A helical tyrosine, ringed by binder side chains, was the landmark of this site on an S-adenosylmethionine-dependent methyltransferase domain-containing protein from a Verrucomicrobiota bacterium. All structures and binding effects described here were computed, and none was measured.

Target sequence: MFVDQRENRRYVRYIAPKRLLNCFAYTCSFSVSAACAGATTINIDLSKKSLARGRENFALNSLPTVDHRFIADDVMAVLPRLARKGEKFDMIILDPPTFSRSAGGKTFHVENDFEKLLVSALELTERDGHILVSTNCSALREHALEVMARYGLKAGRRAGIFHRQPPLPDFPIGVGASSIWVILR

Starting design, a 68-residue minibinder: MSKEEKQMVKDLKDFLRSFSKIFSRKNERNGGKYTESETEELFKEYFNFYFGLDPEKYLKVYKKLLKQ

Modelled complex:
Amino acid sequence: MFVDQRENRRYVRYIAPKRLLNCFAYTCSFSVSAACAGATTINIDLSKKSLARGRENFALNSLPTVDHRFIADDVMAVLPRLARKGEKFDMIILDPPTFSRSAGGKTFHVENDFEKLLVSALELTERDGHILVSTNCSALREHALEVMARYGLKAGRRAGIFHRQPPLPDFPIGVGASSIWVILR
Amino acid sequence: MSKEEKQMVKDLKDFLRSFSKIFSRKNERNGGKYTESETEELFKEYFNFYFGLDPEKYLKVYKKLLKQ
């Protein structure tokens, strides 16, 4: 499945966050973009292999990793731990898979677990912070994604603005970005 | 002011606070080298992102509300 994240990475660089939390980081492309703009990052993914590739991507961009963390663990377990430590971020990326299974057999289904994920992320997000929500799950495209994000904001008792990126000019009509930006108040 | 106008002023204040945080970080990282023209371009881009509106079409409305 192809999801073009070029415009979203451009906005990450434009916003130039101070501290970025990259959930489901994979090979850390969003964090590389943020680090090029001066951010420190924390990168969470279940796959040690993907995070090792992420470190290589930092090196290929001449970015030292000393100010960045790479956590090979379940996002749903890490977020409450960060919250207990009082960590705050001015940008959070949520790019969950449709489905995943940890080594311990615990499952993640984006359709069922999205509200808990977003509520946990809201607890970590500063006033005026930005959350990018991106998914390749067909059930959570444009309309459904915004609806679920609105429920999550209500459950998390936070107010924000939703901004959907316009369709990219080089994509066919009906093949739009499956992402939404949330700007918190 | 009307209820709608009071909300627009509140939204503009929230926008300005958000933009100020972004610009402060970008300016620090750029060594304070943004020109006035570049700063205006950054402002207009974020205004469009934040409100989904062309800032040139709506600037007069916001300016009038700020004078009140």

That tyrosine was target Y14. The binder met the site with helices 1 and 2, and each round's variant was compared with the best design so far.

## Round 1: R17N+E45R+Y46F

Binder R17 and E45 had formed salt bridges with target D128 and R10, respectively, while binder Y46 lay against target Y14 and hydrogen-bonded to H130. Against the starting design, the variant was predicted to bind far more weakly. It could not be placed reliably on the target. Putting a positive charge beside target R10 was one plausible cause, though no substitution was isolated.

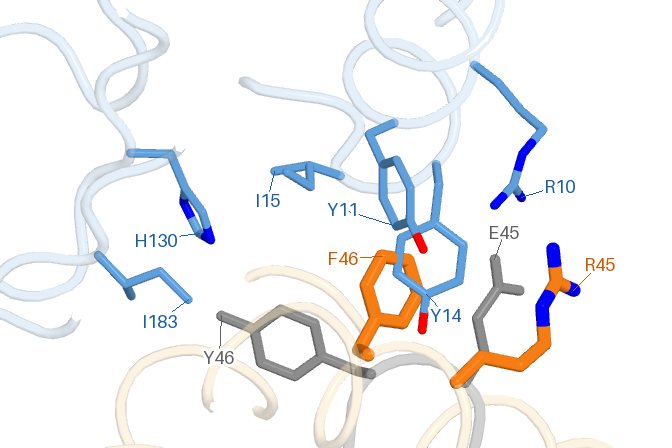
Y46F and E45R laid onto the earlier pose near target R10, Y14 and H130, with old side chains gray, new ones orange and target residues blue. Only one of the repeated predictions is pictured each time, with dashes for its possible hydrogen bonds; some don't hold up in repeat predictions, and the text doesn't count them.

## Round 2: R25K+K26W+E45M

Binder R25 had hydrogen-bonded to the target backbone at I15 and A16 and paired with D90. Binder K26 and E45 both touched target Y14. With these substitutions, the complex was expected to form far less readily. No dependable pose emerged, but lysine offers fewer hydrogen bonds than arginine, and methionine cannot pair with target R10, so either loss may have contributed.

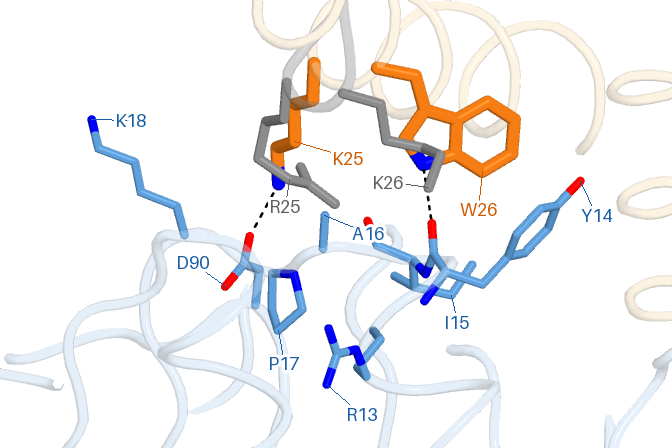
R25K and K26W near target Y14, I15, A16 and D90.

## Round 3: V61K

Binder V61, on helix 3, had no lasting contact with the target. Predicted binding improved, and V61K was carried forward. The lysine made no lasting contact either, so the contacts did not explain the gain.

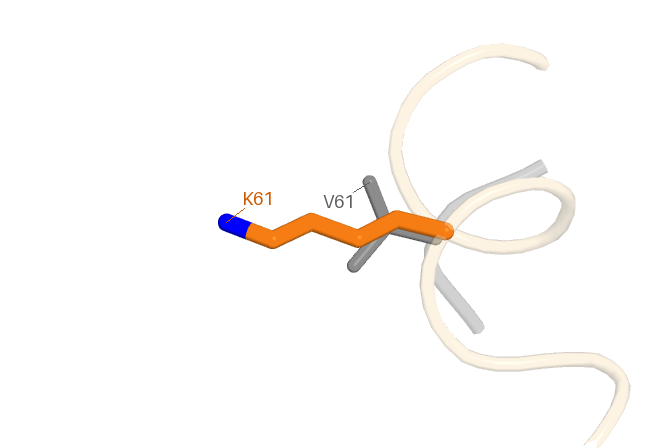
V61K, with no target residue near enough to draw.

## Round 4: D11E

Binder D11, on helix 1, had formed a salt bridge with target R185. The substitution left computed affinity about where it was and was not kept. The longer glutamate lost the bridge, while binder D14 settled against R185. Since D14 also paired with that arginine, it may have covered the loss.

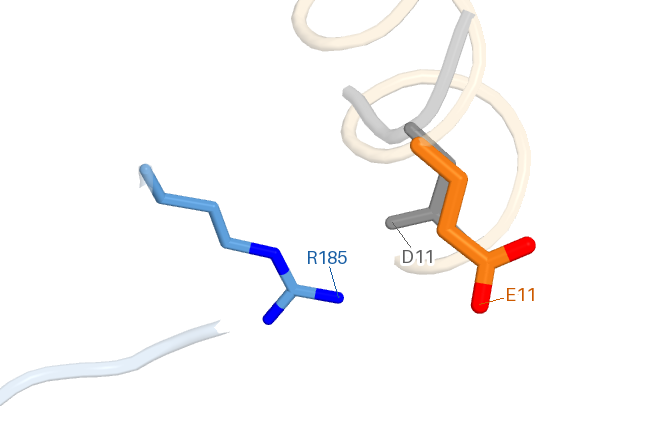
D11E beside target R185.

## Round 5: S18K+E41V+L53E

Binder S18, on helix 1, had rested against target D128. Binder E41, on helix 2, and L53, in a loop, had no persistent partner on the target. The variant was predicted to bind more tightly and became the best design so far.

The new lysine formed a salt bridge with target D128, touched I183 and hydrogen-bonded to the L184 backbone. Neither V41 nor E53 gained a stable contact. Elsewhere, binder Y50 gained a hydrogen bond to target R185, and binder K21 lost one to the target backbone at R127. The lysine looked well suited to its acidic neighbour, but this round could credit only the combination.

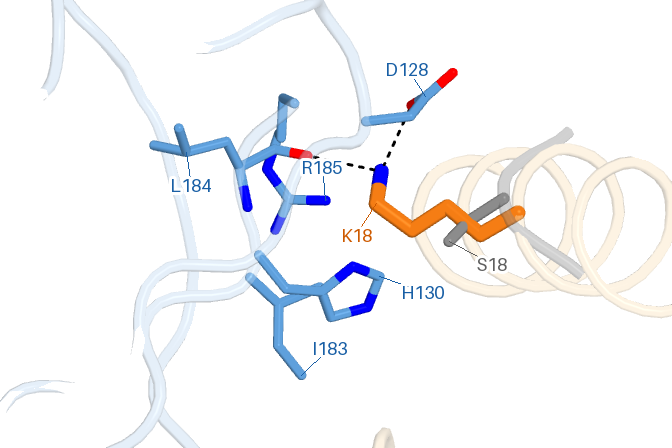
S18K among target D128, I183, L184 and R185.

## Round 6: R17Y+K26M+R29I

Binder R17 had paired with target D128. Binder K26 hydrogen-bonded to the target backbone at Y14, as binder R29 did at A16, P17 and A37. The modelled complex formed far less readily after these substitutions. There was no trustworthy pose to inspect, but methionine and isoleucine side chains cannot donate hydrogen bonds, which may have loosened this end of helix 1.

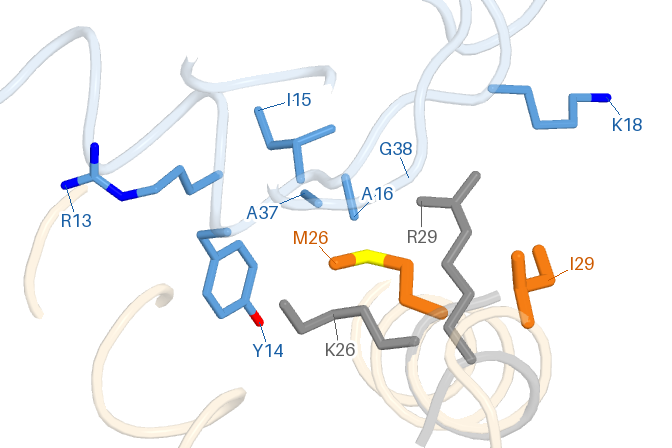
R29I and K26M laid onto the earlier pose near target Y14, A16, A37 and G38.

## Round 7: D11E

In the updated binder, D11 still formed its salt bridge with target R185. Predicted binding was essentially unchanged by the substitution, and aspartate stayed. Glutamate again lost the bridge, and binder Y50 lost its hydrogen bond to R185, suggesting that neither interaction added much.

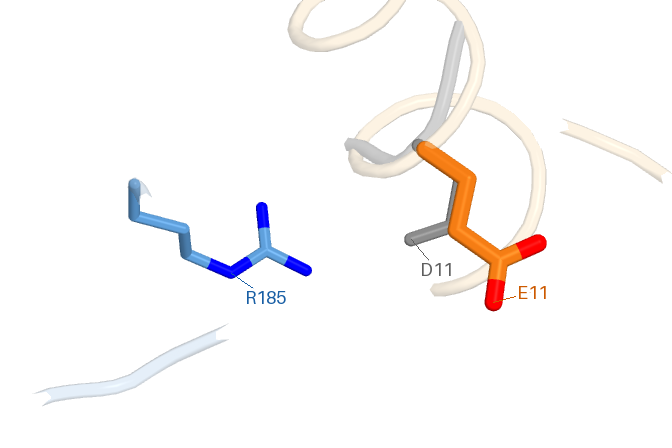
D11E and target R185.

## Round 8: K18A

Binder K18 had reached target D128, I183 and the L184 backbone. Trimming it to alanine left predicted affinity about the same, and lysine was retained.

Alanine merely touched target D128, while binder K21 recovered its hydrogen bond to the target backbone at R127. That may have compensated. Alternatively, the lysine's polar contacts may barely have repaid the cost of shedding water.

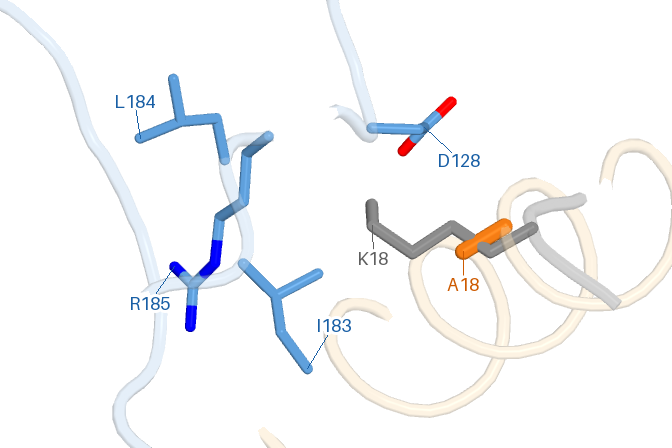
K18A near target D128, I183 and L184.

## Round 9: F19N+I22V+Y46K

Binder F19 had grazed target Y14, binder I22 rested on target I15, and binder Y46 lay against target Y14 and H130. The variant was predicted to bind far more weakly than the best design so far. Its placement was uncertain. All three substitutions removed nonpolar bulk, which could have disturbed the interface or the binder's own fold.

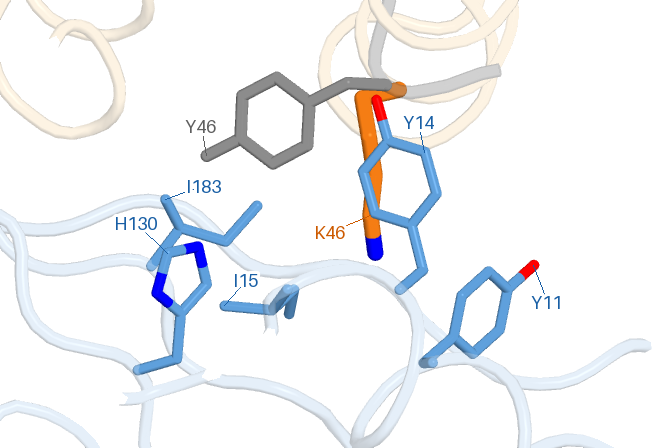
Y46K laid onto the earlier pose near target Y14, I15 and H130.

## Round 10: D14L+F19D+F49L

Binder D14 had paired with target R185, and binder F19 skimmed target Y14. Binder F49, on helix 2, nestled among target Y11, I15, H163, W181 and I183. Once substituted, the binder was expected to form its complex far less readily. No reliable pose showed why. A lost salt bridge, a charge at a formerly nonpolar position and a poorer fit in the aromatic patch were all candidates.

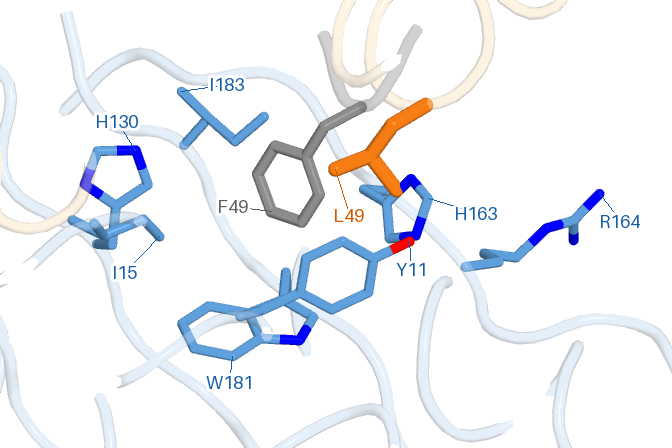
F49L laid onto the earlier pose among target Y11, H163, W181 and I183.

## Round 11: E36D

Binder E36, on helix 2, had no regular contact with the target. Modelled binding was about the same with aspartate, which was not adopted. It kept the charge and likewise found no partner, so the target probably met much the same surface.

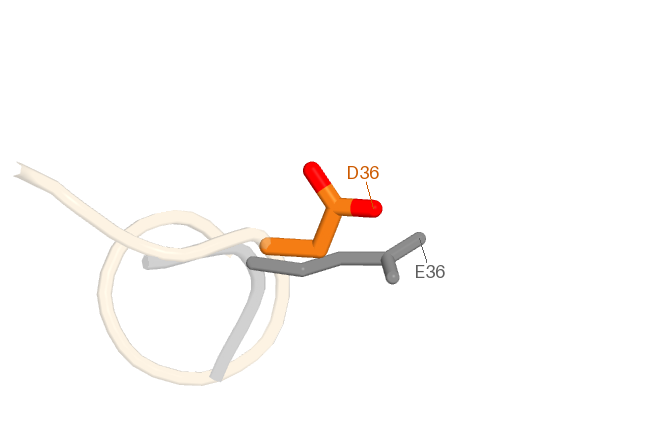
E36D, with no target residue within drawing range.

## Round 12: K18R+R29M+Y50H

Binder K18 had paired with target D128, and binder R29 held the target backbone at A16, P17 and A37. Binder Y50 touched target I161 and I183 and hydrogen-bonded to R185. Together, the substitutions greatly weakened predicted affinity.

R18 reproduced the lysine's contacts, and H50 kept the packing but lost the hydrogen bond. M29 only brushed target A37, and binder R25 lost its bond to the target backbone at I15. The lost backbone hydrogen bonds seemed the likeliest cause, although R29M was never tested alone.

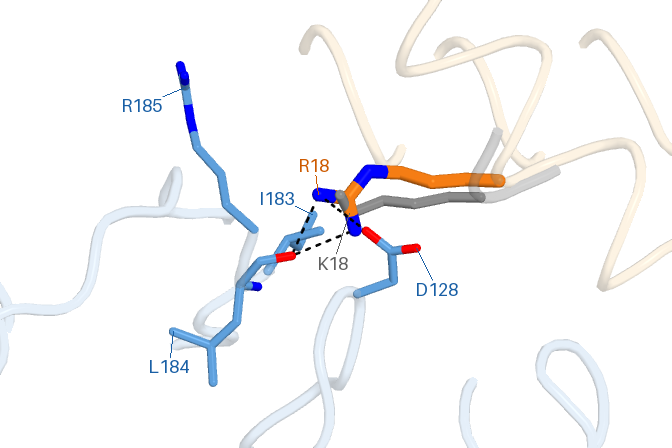
K18R near target D128, I183 and L184.

## Round 13: Y46L+F49M+Y50I

These aromatic residues of binder helix 2 had together covered the target from Y11 and Y14 across to strand residues including I161, W181 and I183. Compared with the best design so far, the variant bound far more weakly in the prediction. It had no credible pose. The replacements were all hydrophobic, suggesting that ring shape or the tyrosines' hydrogen bonds mattered somewhere in this group.

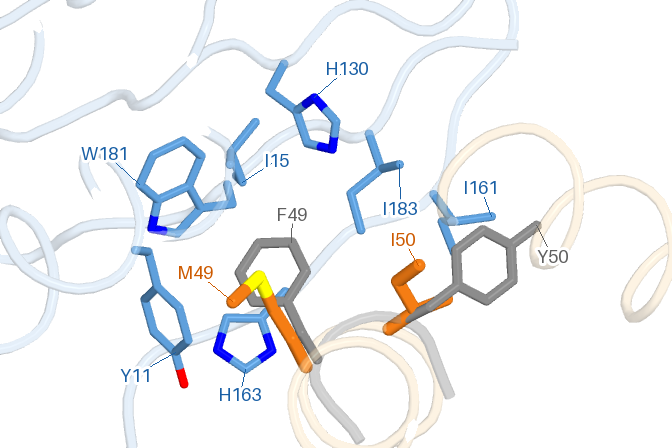
F49M and Y50I laid onto the earlier pose near target Y11, I161, W181 and I183.

## Round 14: R25F

Binder R25 had hydrogen-bonded to the target backbone at I15 and A16, lain along target P17 and K18, and paired with target D90. With phenylalanine there, the complex was predicted to form less readily.

The ring touched only target A16, and binder R29 also lost its hydrogen bond to that residue. This lone substitution suggested that the loop needed arginine's charge and hydrogen-bond donors, and that R25 helped position R29.

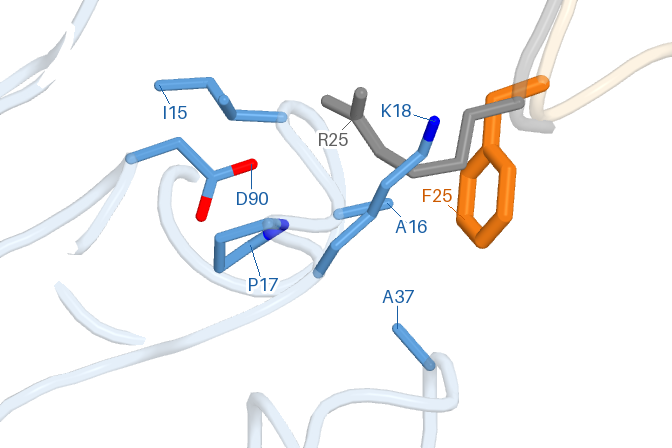
R25F near target I15, A16, P17 and D90.

## Round 15: K18S+T35S+V41E

Binder K18 had engaged target D128, I183 and L184, whereas binder T35, in a loop, and V41 had no lasting target contacts. Computed binding was roughly unchanged, and the variant was set aside.

S18 only grazed the target, and S35 and E41 found no stable partners. Two substitutions from round 5 had thus been reversed at little apparent cost. That hinted at a role for L53E, but it was never isolated and made no contact that would explain a gain.

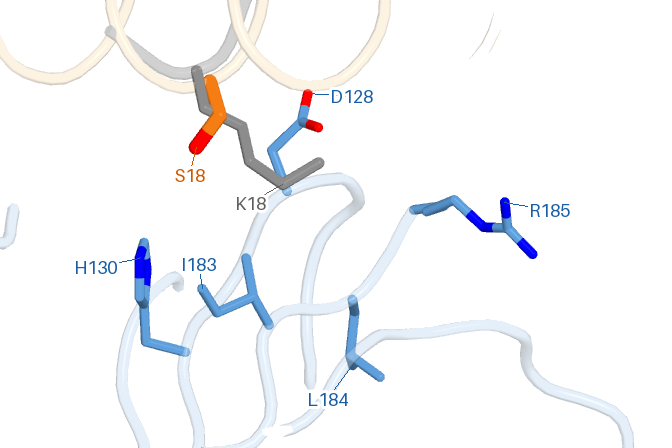
K18S near target D128, H130 and I183.

## Round 16: K67A

Binder K67, near the end of helix 3, had no persistent target contact. The substitution left expected affinity much as it was and was not kept. Alanine also stayed out of the interface, so the charge there was probably dispensable.

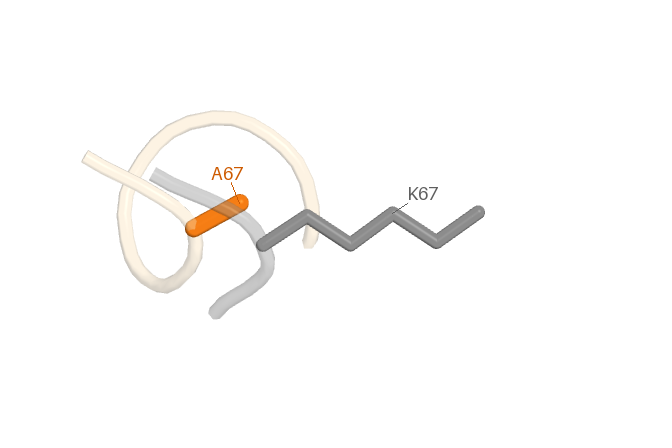
K67A, with no target residue close enough to show.

## Round 17: I22V+F43A+F49M

Binder I22 had rested on target I15, binder F43 brushed target Y14, and binder F49 sat in the patch around target W181. The variant was predicted to bind far less tightly than the best design so far.

V22 still touched target I15, A43 made no stable contact, and M49 kept most of the ring's neighbours but lost target I183. Poorer filling of the patch may have contributed, as may lost support within the binder from F43A.

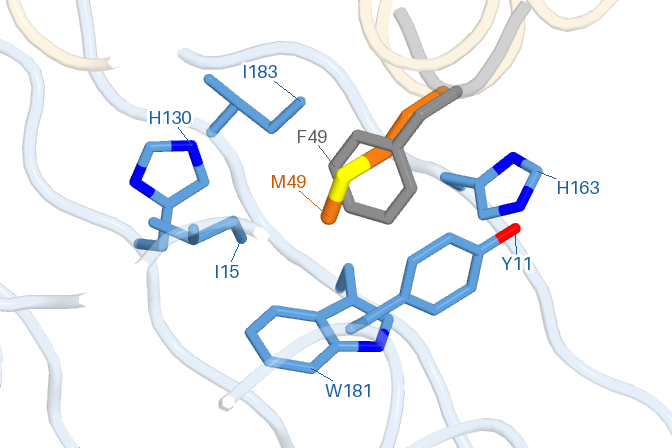
F49M among target Y11, I15, H163, W181 and I183.

## Round 18: L66V

Binder L66, on helix 3, had no regular partner on the target. With valine there, the complex was expected to form about as readily, and leucine stayed. Valine found no partner either, which probably explained the tolerance.

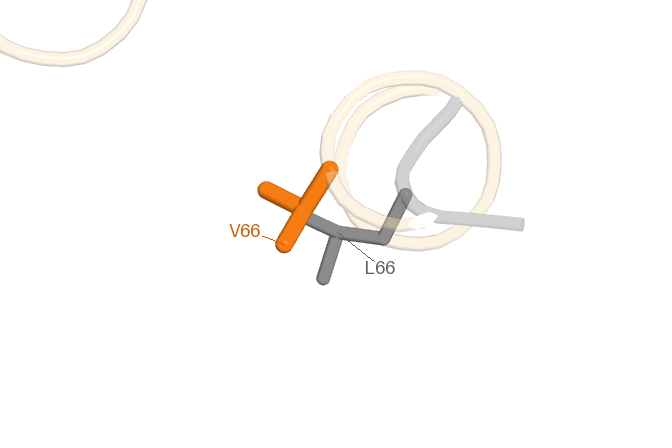
L66V, with no target residue near enough to appear.

## The overall best design

The best design carried S18K+E41V+L53E+V61K, from rounds 3 and 5. It was predicted to bind far better than the starting design, and its interface was modelled with confidence.

Final sequence: MSKEEKQMVKDLKDFLRKFSKIFSRKNERNGGKYTESETEVLFKEYFNFYFGEDPEKYLKKYKKLLKQ

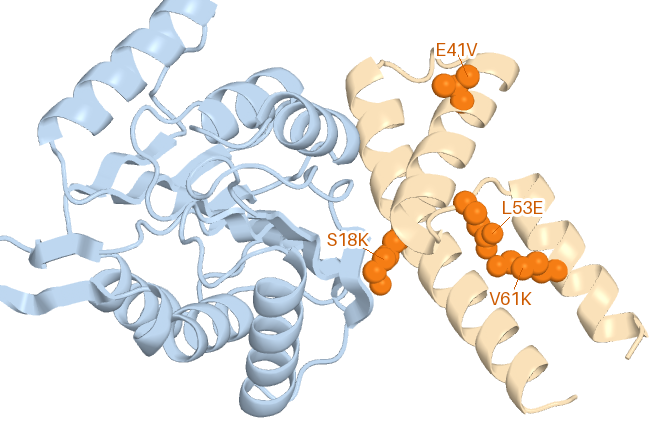
The whole final complex, with the target pale blue, the binder pale orange and side chains that differ from the start as orange spheres.

## What this target wanted

On binder helix 1, the predictions favored long, positively charged hydrogen-bond donors facing the target backbone around I15 to P17 and A37. The evidence was clearest for binder R25, which also paired with target D90. Support for binder K26 and R29 came only from combined substitutions.

On helix 2, they favored aromatic residues: F49 among target Y11, H163, W181 and I183, Y46 against target Y14 and H130, and Y50 over target I161. An acidic binder E45 appeared to suit target R10. These preferences also rested on combined substitutions.

Binder position 18 accepted lysine, alanine or serine, and position 11 could give up its salt bridge. Binder E53 and K61 were worth retaining, although contacts offered no reason. Above all, the predictions argued against nonpolar replacements for the backbone-binding arginines and against stripping the rings from helix 2.